# An antibody Fv against a Fibrobacter pyridoxamine 5'-phosphate oxidase family protein

Target sequence: MTRHQVFALIEEMIDETSAAVLVTVDKEKLPHVRWVTPGCIGERQGAIFMVSGSQSAKVEQIRANPSAEMLFQTKTLDKILHVSGRINLLFNPSIRAETLECIGRNLHVFWKITPPESELVVLEFIISGAMLYVPQSGLRETVKFEAES

Starting Fv, numbered sequentially along each chain: VH: DVQLQESGPSLVKPSQTLSLTCSVTGDKKRRFIISWIRKFPGNRLEYMGFVFFDGKAYYNPSLKSRISITRDTSKNQYYLDLNSVTTEDTATYYCANFIGNYWGQGTLVTVSA VL: DIVLTQSPATLSVTPGNSVSLSCRASQSVEQNLHWYQQKSHESPRLLIKYANQLHSGIPSRFSGSGSGTDFTLSINSVETEDFGMYFCQQRLNGVRTFGGGTKLEIK

Predicted complex (target, then binder):
């Protein structure tokens, strides 16, 4: 499985479920988990984008420890994708606005329910590796991403 | 897929208001941050301003007293009004999304008596 | 306001040769510097994002470099379709500015 195949699978799962699980680690090295609404940028393969309130617990955790994992799945659970990486917090107002414009297609429900002028931050999850699990067959396939700056 | 189209190419007399419309088609689920940019004779580009998702507009300080950028989300249309124009406002006017990968074809507006 | 100064104003080149175009910012824009191409009678076309990131669909002969105040757009082995205007744009904040442009023309 290639990086492009992993990213294509992530896009498919996002289009189907509009949700993913995000795991963060706090400064005491304790895990925290929640649902998030992810979005993708086709030309920015290797990154997954999320939106959060700037004062949320997950943002505080990411500031302390940017390492994170995400879990994607199909509706029928025939494919499950474990993704590891690090999260960048996008604070530059222009980059943040551009990113929100780019992923807005994936976040259309989010826009309907989000109060106007909410103070938001964009989370850029940089993928370092993925593992595809197919429960029916027991298939496990691991892909490592090369770190690029 | 996504297309932007300026409308209202016009001859405008000095002191009048220049009004242009940008129509966005091809993706009704996305919300765009629409910018207006103009190109003067001599190929100088000027970023005029933009309107954010919530309808709040941000303007080039040089134009702030004369410019208004608004939107109608139900029509997926974005509007530029430039008041009190002079011959110095003669330019080709473009709308574009904030990322800058979608541009309208541009419309020439001439300001003359 | 951030002023972007492009040089040279005009650059004449024989197809097949390589060129570099300069953009200098009046204050640091970090990596928030973008490049556009505009051919005659066309709308601007985004080439390079964030100083050095090639936009999707742009040929690999285009590349960008720099940070802070000094930026360069490079075209390796210029093709006849590359002639036209090139503009830098800063995106440090919401309201943006363009450089004065460099005209790339056939020698």
């Amino acid at each position: 499985m290639t990086r492009h195949q992993v990213f294509a699978l992530i896009e498919e799962m996002i289009d189907e479920t509009s949700a993913a699980v995000l795991v963060t680690v706090d400064k005491e090295k304790l895990p925290h988990v929640r649902w998030v609404t992810p979005g993708c940028i086709g030309e920015r393969q290797g990154a997954i984008f999320m939106v959060s309130g700037s004062q949320s617990a997950k943002v505080e955790q990411i500031r302390a420890n940017p390492s994170a994992e995400m879990l994607f799945q199909t509706k029928t659970l025939d494919k499950i994708l474990h993704v590891s990486g690090r999260i960048n917090l996008l604070f530059n107002p222009s980059i943040r606005a551009e990113t929100l414009e780019c992923i807005g297609r994936n976040l259309h429900v989010f826009w309907k329910i989000t109060p106007p002028e909410s103070e938001l931050v964009v989370l850029e999850f940089i993928i370092s590796g993925a593992m595809l699990y197919v429960p029916q067959s027991g298939l496990r396939e691991t892909v490592k991403f090369e770190a690029e700056s | 897929d996504v297309q932007l189209q300026e409308s209202g190419p016009s001859l405008v007399k000095p002191s009048q208001t220049l009004s242009l419309t940008c129509s966005v088609t091809g993706d009704k689920k996305r919300r765009f941050i629409i910018s207006w940019i103009r190109k003067f004779p001599g190929n100088r580009l000027e970023y005029m301003g933009f309107v954010f998702f919530d309808g709040k507009a941000y303007y080039n300080p040089s134009l702030k007293s004369r410019i208004s950028i608004t939107r109608d989300t139900s029509k997926n249309q974005y509007y530029l009004d430039l008041n009190s124009v002079t011959t110095e406002d003669t330019a080709t006017y473009y709308c574009a999304n904030f990322i800058g990968n979608y541009w309208g074809q541009g419309t020439l507006v001439t300001v003359s008596a | 306001d951030i002023v972007l100064t492009q040089s040279p104003a005009t650059l004449s080149v024989t197809p097949g040769n390589s060129v570099s175009l300069s953009c200098r910012a009046s204050q640091s824009v970090e990596q928030n510097l973008h490049w556009y191409q505009q051919k005659s009678h066309e709308s601007p076309r985004l080439l390079i994002k964030y100083a050095n990131q090639l936009h999707s669909g742009i040929p690999s002969r285009f590349s960008g470099s720099g940070s802070g105040t000094d930026f360069t757009l490079s075209i390796n082995s210029v093709e006849t379709e590359d002639f036209g205007m090139y503009f830098c744009q800063q995106r440090l904040n919401g309201v943006r500015t363009f450089g004065g442009g460099t005209k790339l023309e056939i020698k």

All structures here were computer models, and their binding effects were predicted by scoring, not measured.

## Heavy CDR-H1 and CDR-H3

Step 1 was heavy I33F in CDR-H1, where the isoleucine lay against target A97 and its backbone hydrogen-bonded to target E101. The swap was inferior to the starting template by the score. The variant could not be placed reliably, perhaps because a rigid ring was too bulky so close to the target helix.

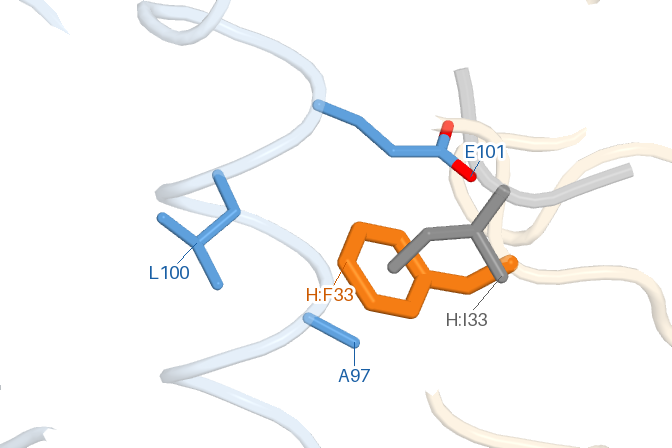
Heavy I33F is shown near target A97, L100 and E101, with the old side chain gray, the new one orange and target residues blue. Each close-up shows one of several predicted models, with close polar atoms joined by dashes; some don't hold up in repeat predictions, and the text doesn't count them.

Step 2, heavy I99S in CDR-H3, replaced a residue that touched target E101 and C102 and made a backbone hydrogen bond to E101. It was predicted to be very damaging and gave no dependable model. Serine offers little nonpolar surface, and in this template there may have been nothing to compensate.

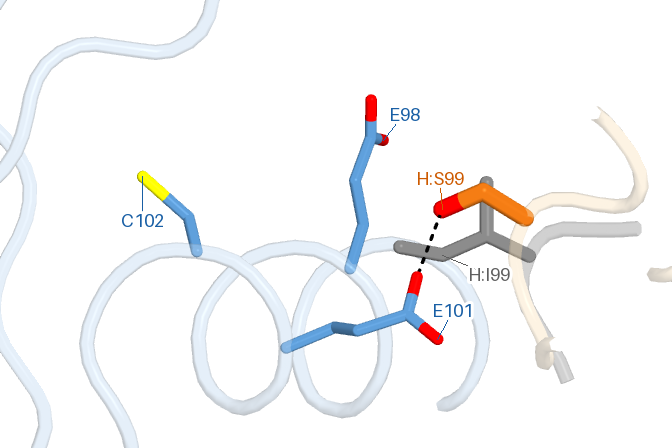
Heavy I99S is shown with target E98, E101 and C102.

## The rim of the interface

Step 3 paired light Q53N in CDR-L2 with light L92E in CDR-L3. Light Q53 had no consistent contact, while the light L92 backbone hydrogen-bonded to target N92. The pair was predicted to bind better and became the template. Light N53 reached target E43, light E92 made no lasting contact, and heavy F98 added one with target E101. The shorter amide may have fitted the rim better, but neither swap was tested alone.

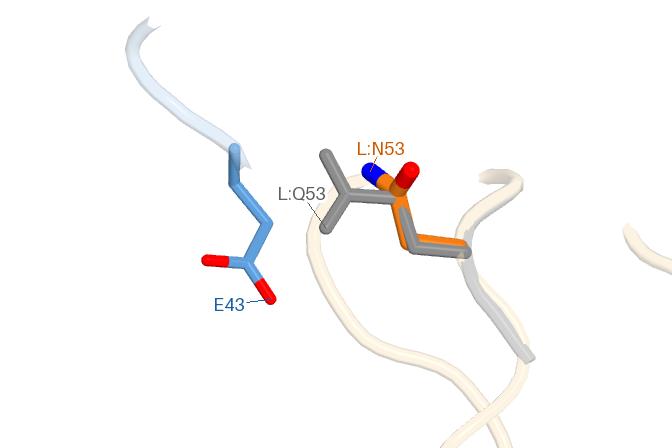
Light Q53N is shown beside target E43, with the old binder laid onto the new pose.

In step 4, heavy K29R changed a CDR-H1 lysine resting against target H108. Superior by the score, it was carried forward. The arginine hydrogen-bonded to H108, and heavy F52 gained contact with target P93. Heavy R29 sat near the like charge of target R105, but heavy R30 no longer did, so the new hydrogen bond may have come at little net electrostatic cost.

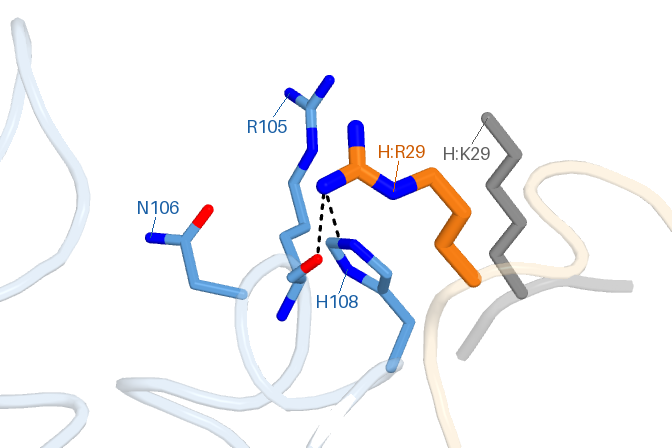
Heavy K29R is shown with target R105, N106 and H108.

## Along the target helix

Step 5 combined heavy F98G and I99Y. Heavy F98 covered target S94, A97, E98 and E101, heavy I99 touched target E101 and C102, and both backbones bonded to E101. The variant was predicted to bind much worse, and its position was uncertain. Glycine probably removed a broad contact and loosened the loop, though the large tyrosine could also have interfered.

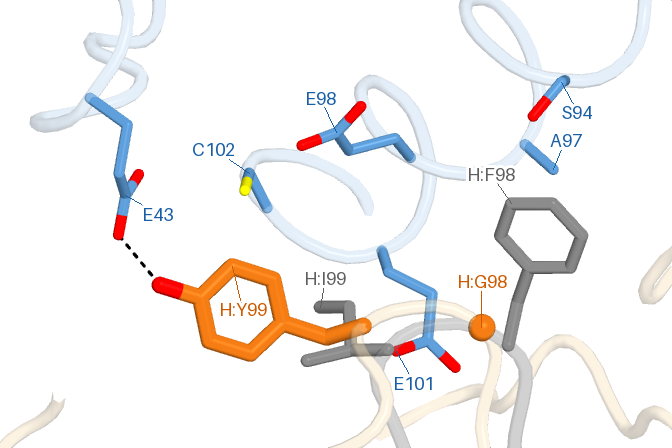
Heavy F98G and I99Y are shown with target S94, A97, E98, E101 and C102.

Step 6 introduced heavy I33N and light Y50H. Heavy I33 now touched target A97, L100 and E101, while light Y50 in CDR-L2 met target E43 and hydrogen-bonded to target R44 and E98. The score rated the pair far inferior, and no convincing complex emerged. Asparagine put a polar group at a largely nonpolar contact, and histidine lacked tyrosine's reach; either could have been responsible.

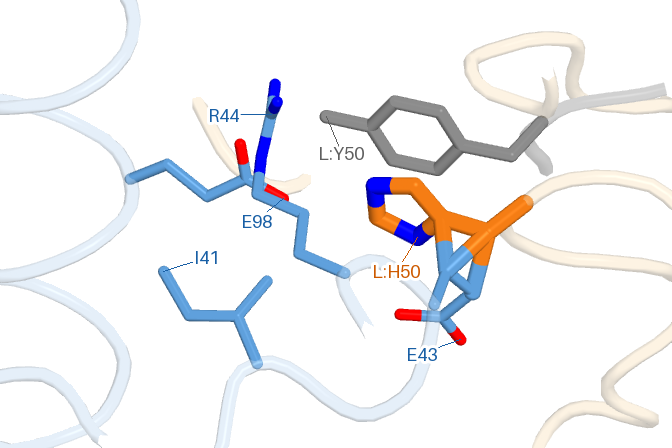
Light Y50H is shown with target I41, E43, R44 and E98.

Step 7 applied heavy I33F to the current template, where the isoleucine met target A97, L100 and E101. The swap was predicted to be severely damaging. Again no reliable placement was found, consistent with limited room for a ring.

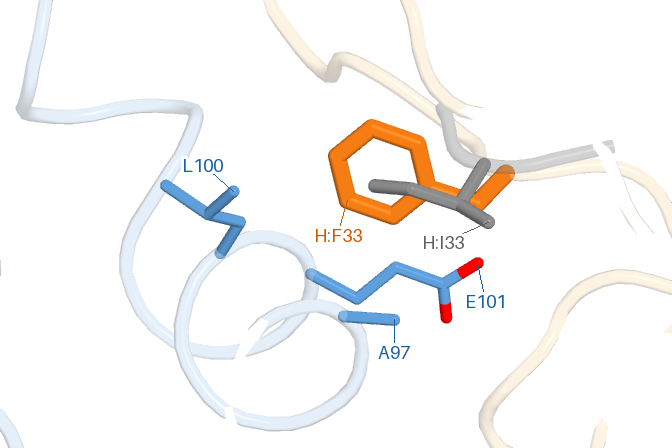
Heavy I33F is shown with target A97, L100 and E101.

Step 8, heavy I99L, altered the side chain lying against target E101 and C102. It was predicted to be advantageous and entered the template. Leucine kept both contacts and the backbone bond to E101, and also reached target E98. Heavy F50 met target P93, although light K49 lost its packing with target E43 and light Y50 left target R44. Moving the branch point away from the backbone may have eased the loop's fit.

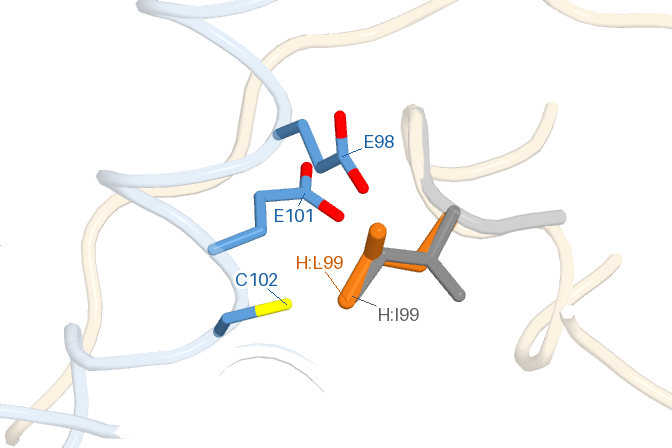
Heavy I99L is shown with target E98, E101 and C102.

Step 9 tested heavy I33F alongside that leucine, with heavy I33 still touching target A97, L100 and E101. Predicted binding was much worse. The complex was poorly defined, suggesting that the CDR-H3 change had opened no extra space.

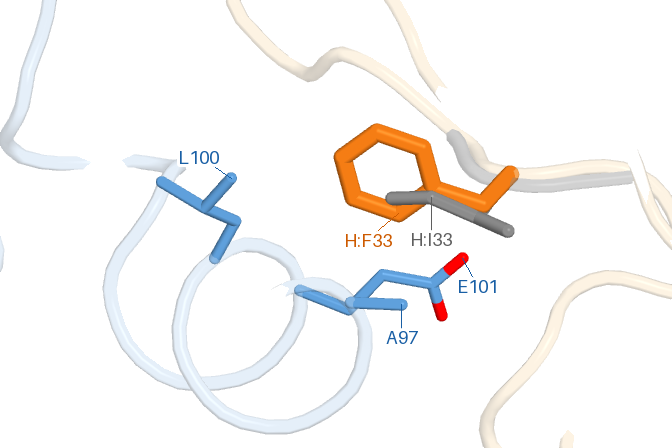
Heavy I33F is shown near target A97, L100 and E101.

Step 10 joined heavy I33F to heavy L99S, altering those same contacts and the leucine's with target E98, E101 and C102. This variant was far inferior by the score and lacked a trustworthy model. Since the phenylalanine was unfavorable alone, the result revealed little about serine.

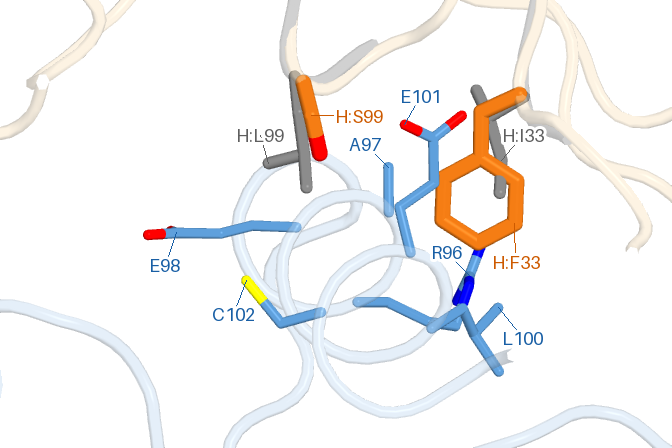
Heavy I33F and L99S are shown with target A97, E98, L100, E101 and C102, the variant laid onto the earlier pose.

## Loops from both chains

Step 11 made heavy R30N, F50P and F53H, plus light N52D. Heavy R30 touched target R105, heavy F50 met target P93, heavy F53 lay against target L100 and W111, and light N52 grazed target E43. The set was predicted to be highly damaging, with no settled binding mode. Losing two hydrophobic CDR-H2 rings, constraining the backbone with proline and placing an acid near target E43 were all plausible causes.

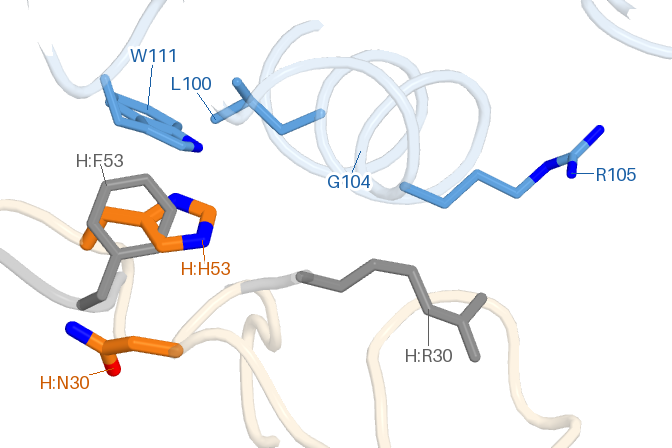
Heavy F53H and R30N are shown with target L100, G104, R105 and W111, the variant laid onto the earlier pose.

Step 12 combined heavy L99S with light N32Y in CDR-L1 and light G94L and R96H in CDR-L3. The leucine touched target E98, E101 and C102; light N32 and G94 only brushed target R44 and S94, respectively, and light R96 had no regular partner. The combination was predicted to bind better and became the template.

The Fv shifted on the target. Light Y32 met target N92 and I95, light L94 met target P93, and light H96 hydrogen-bonded to target S94. Heavy S99 lost target C102 but added a hydrogen bond to target E101 while keeping its backbone bond. Light K49 formed a salt bridge with target E98, and heavy F50 and F52 left P93. The added light-chain contacts may have supported a pose that suited serine, unlike in step 2, although no single swap could be credited.

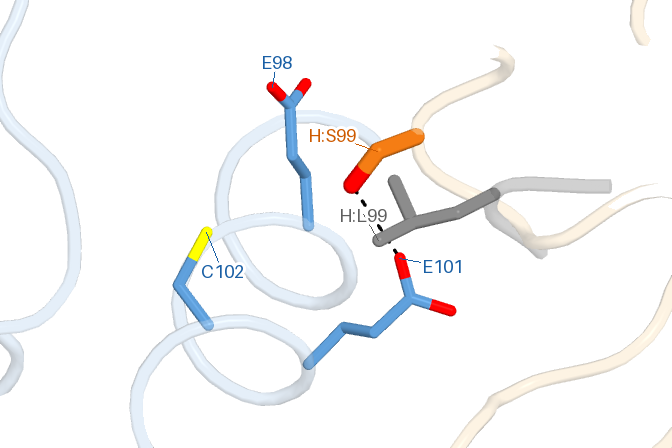
Heavy L99S is shown with target E98, E101 and C102.

Step 13, heavy N97H, replaced a CDR-H3 residue that touched and hydrogen-bonded to target E101. By the score, it was inferior. Histidine retained both interactions, but heavy F98 and S99 lost their hydrogen bonds to E101. The larger ring probably displaced its neighbors from the carboxylate.

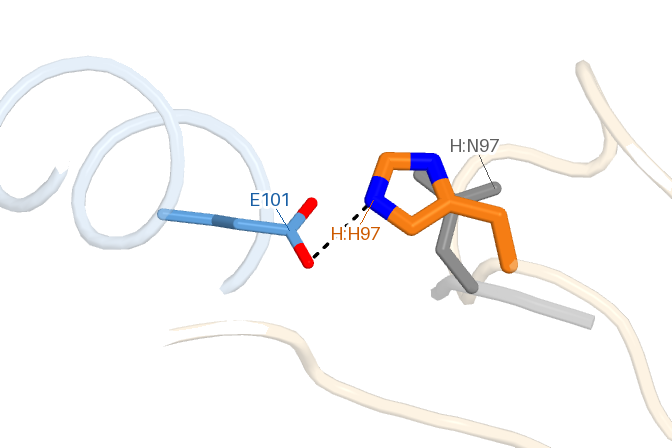
Heavy N97H is shown beside target E101.

Step 14 comprised heavy R31L and F32Y with light L54M and R91Y. Heavy R31 and F32 touched target G104 and E101, respectively, light L54 met target R44, and the light R91 backbone bonded to target N92 and S94. The variant was predicted to bind far worse. Heavy L31 added contact with target R105, but heavy Y32 only skimmed E101 and light M54 grazed target E43. Light Y91 lay against S94 and lost the N92 bond, while light Y50 lost target I95 and E98. These losses probably outweighed the gains, though their source was not isolated.

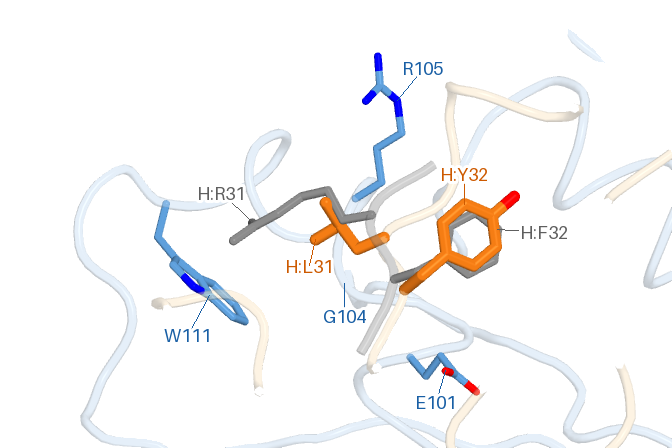
Heavy R31L and F32Y are shown with target E101, G104, R105 and W111.

## The whole interface

The best design came from step 12 and was far superior to the start by the score, with a confidently modelled interface. It carried heavy K29R and I99S, and light N32Y, Q53N, L92E, G94L and R96H.

Final Fv: VH: DVQLQESGPSLVKPSQTLSLTCSVTGDKRRRFIISWIRKFPGNRLEYMGFVFFDGKAYYNPSLKSRISITRDTSKNQYYLDLNSVTTEDTATYYCANFSGNYWGQGTLVTVSA VL: DIVLTQSPATLSVTPGNSVSLSCRASQSVEQYLHWYQQKSHESPRLLIKYANNLHSGIPSRFSGSGSGTDFTLSINSVETEDFGMYFCQQRENLVHTFGGGTKLEIK

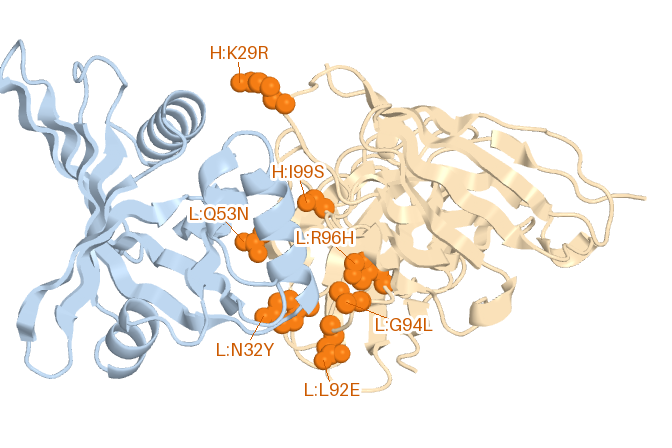
The final complex is shown with the target pale blue, the binder pale orange and side chains that differ from the start as orange spheres.

The predictions favored a binder that surrounded target E101 with hydrogen bonds, from a compact amide at heavy 97 and the backbones of heavy 33, 98 and 99. Beside that network, the favored designs kept isoleucine at heavy 33 over target A97, and phenylalanines at heavy 98 along the helix and heavy 53 against target L100 and W111. At heavy 99, leucine was preferred to isoleucine, while serine was favored only together with the light-chain swaps of step 12.

On the light chain, the best model answered target E98 with a lysine at 49 and a tyrosine at 50. It covered target I95 and P93 with tyrosine at 32 and leucine at 94, and offered target S94 a histidine at 96. At the rim, arginine was preferred to lysine at heavy 29.

The predictions argued against phenylalanine at heavy 33 and histidine at heavy 97. Less certainly, because those swaps came in groups, they also disfavored replacing the aromatic residues at heavy 53, heavy 98 and light 50.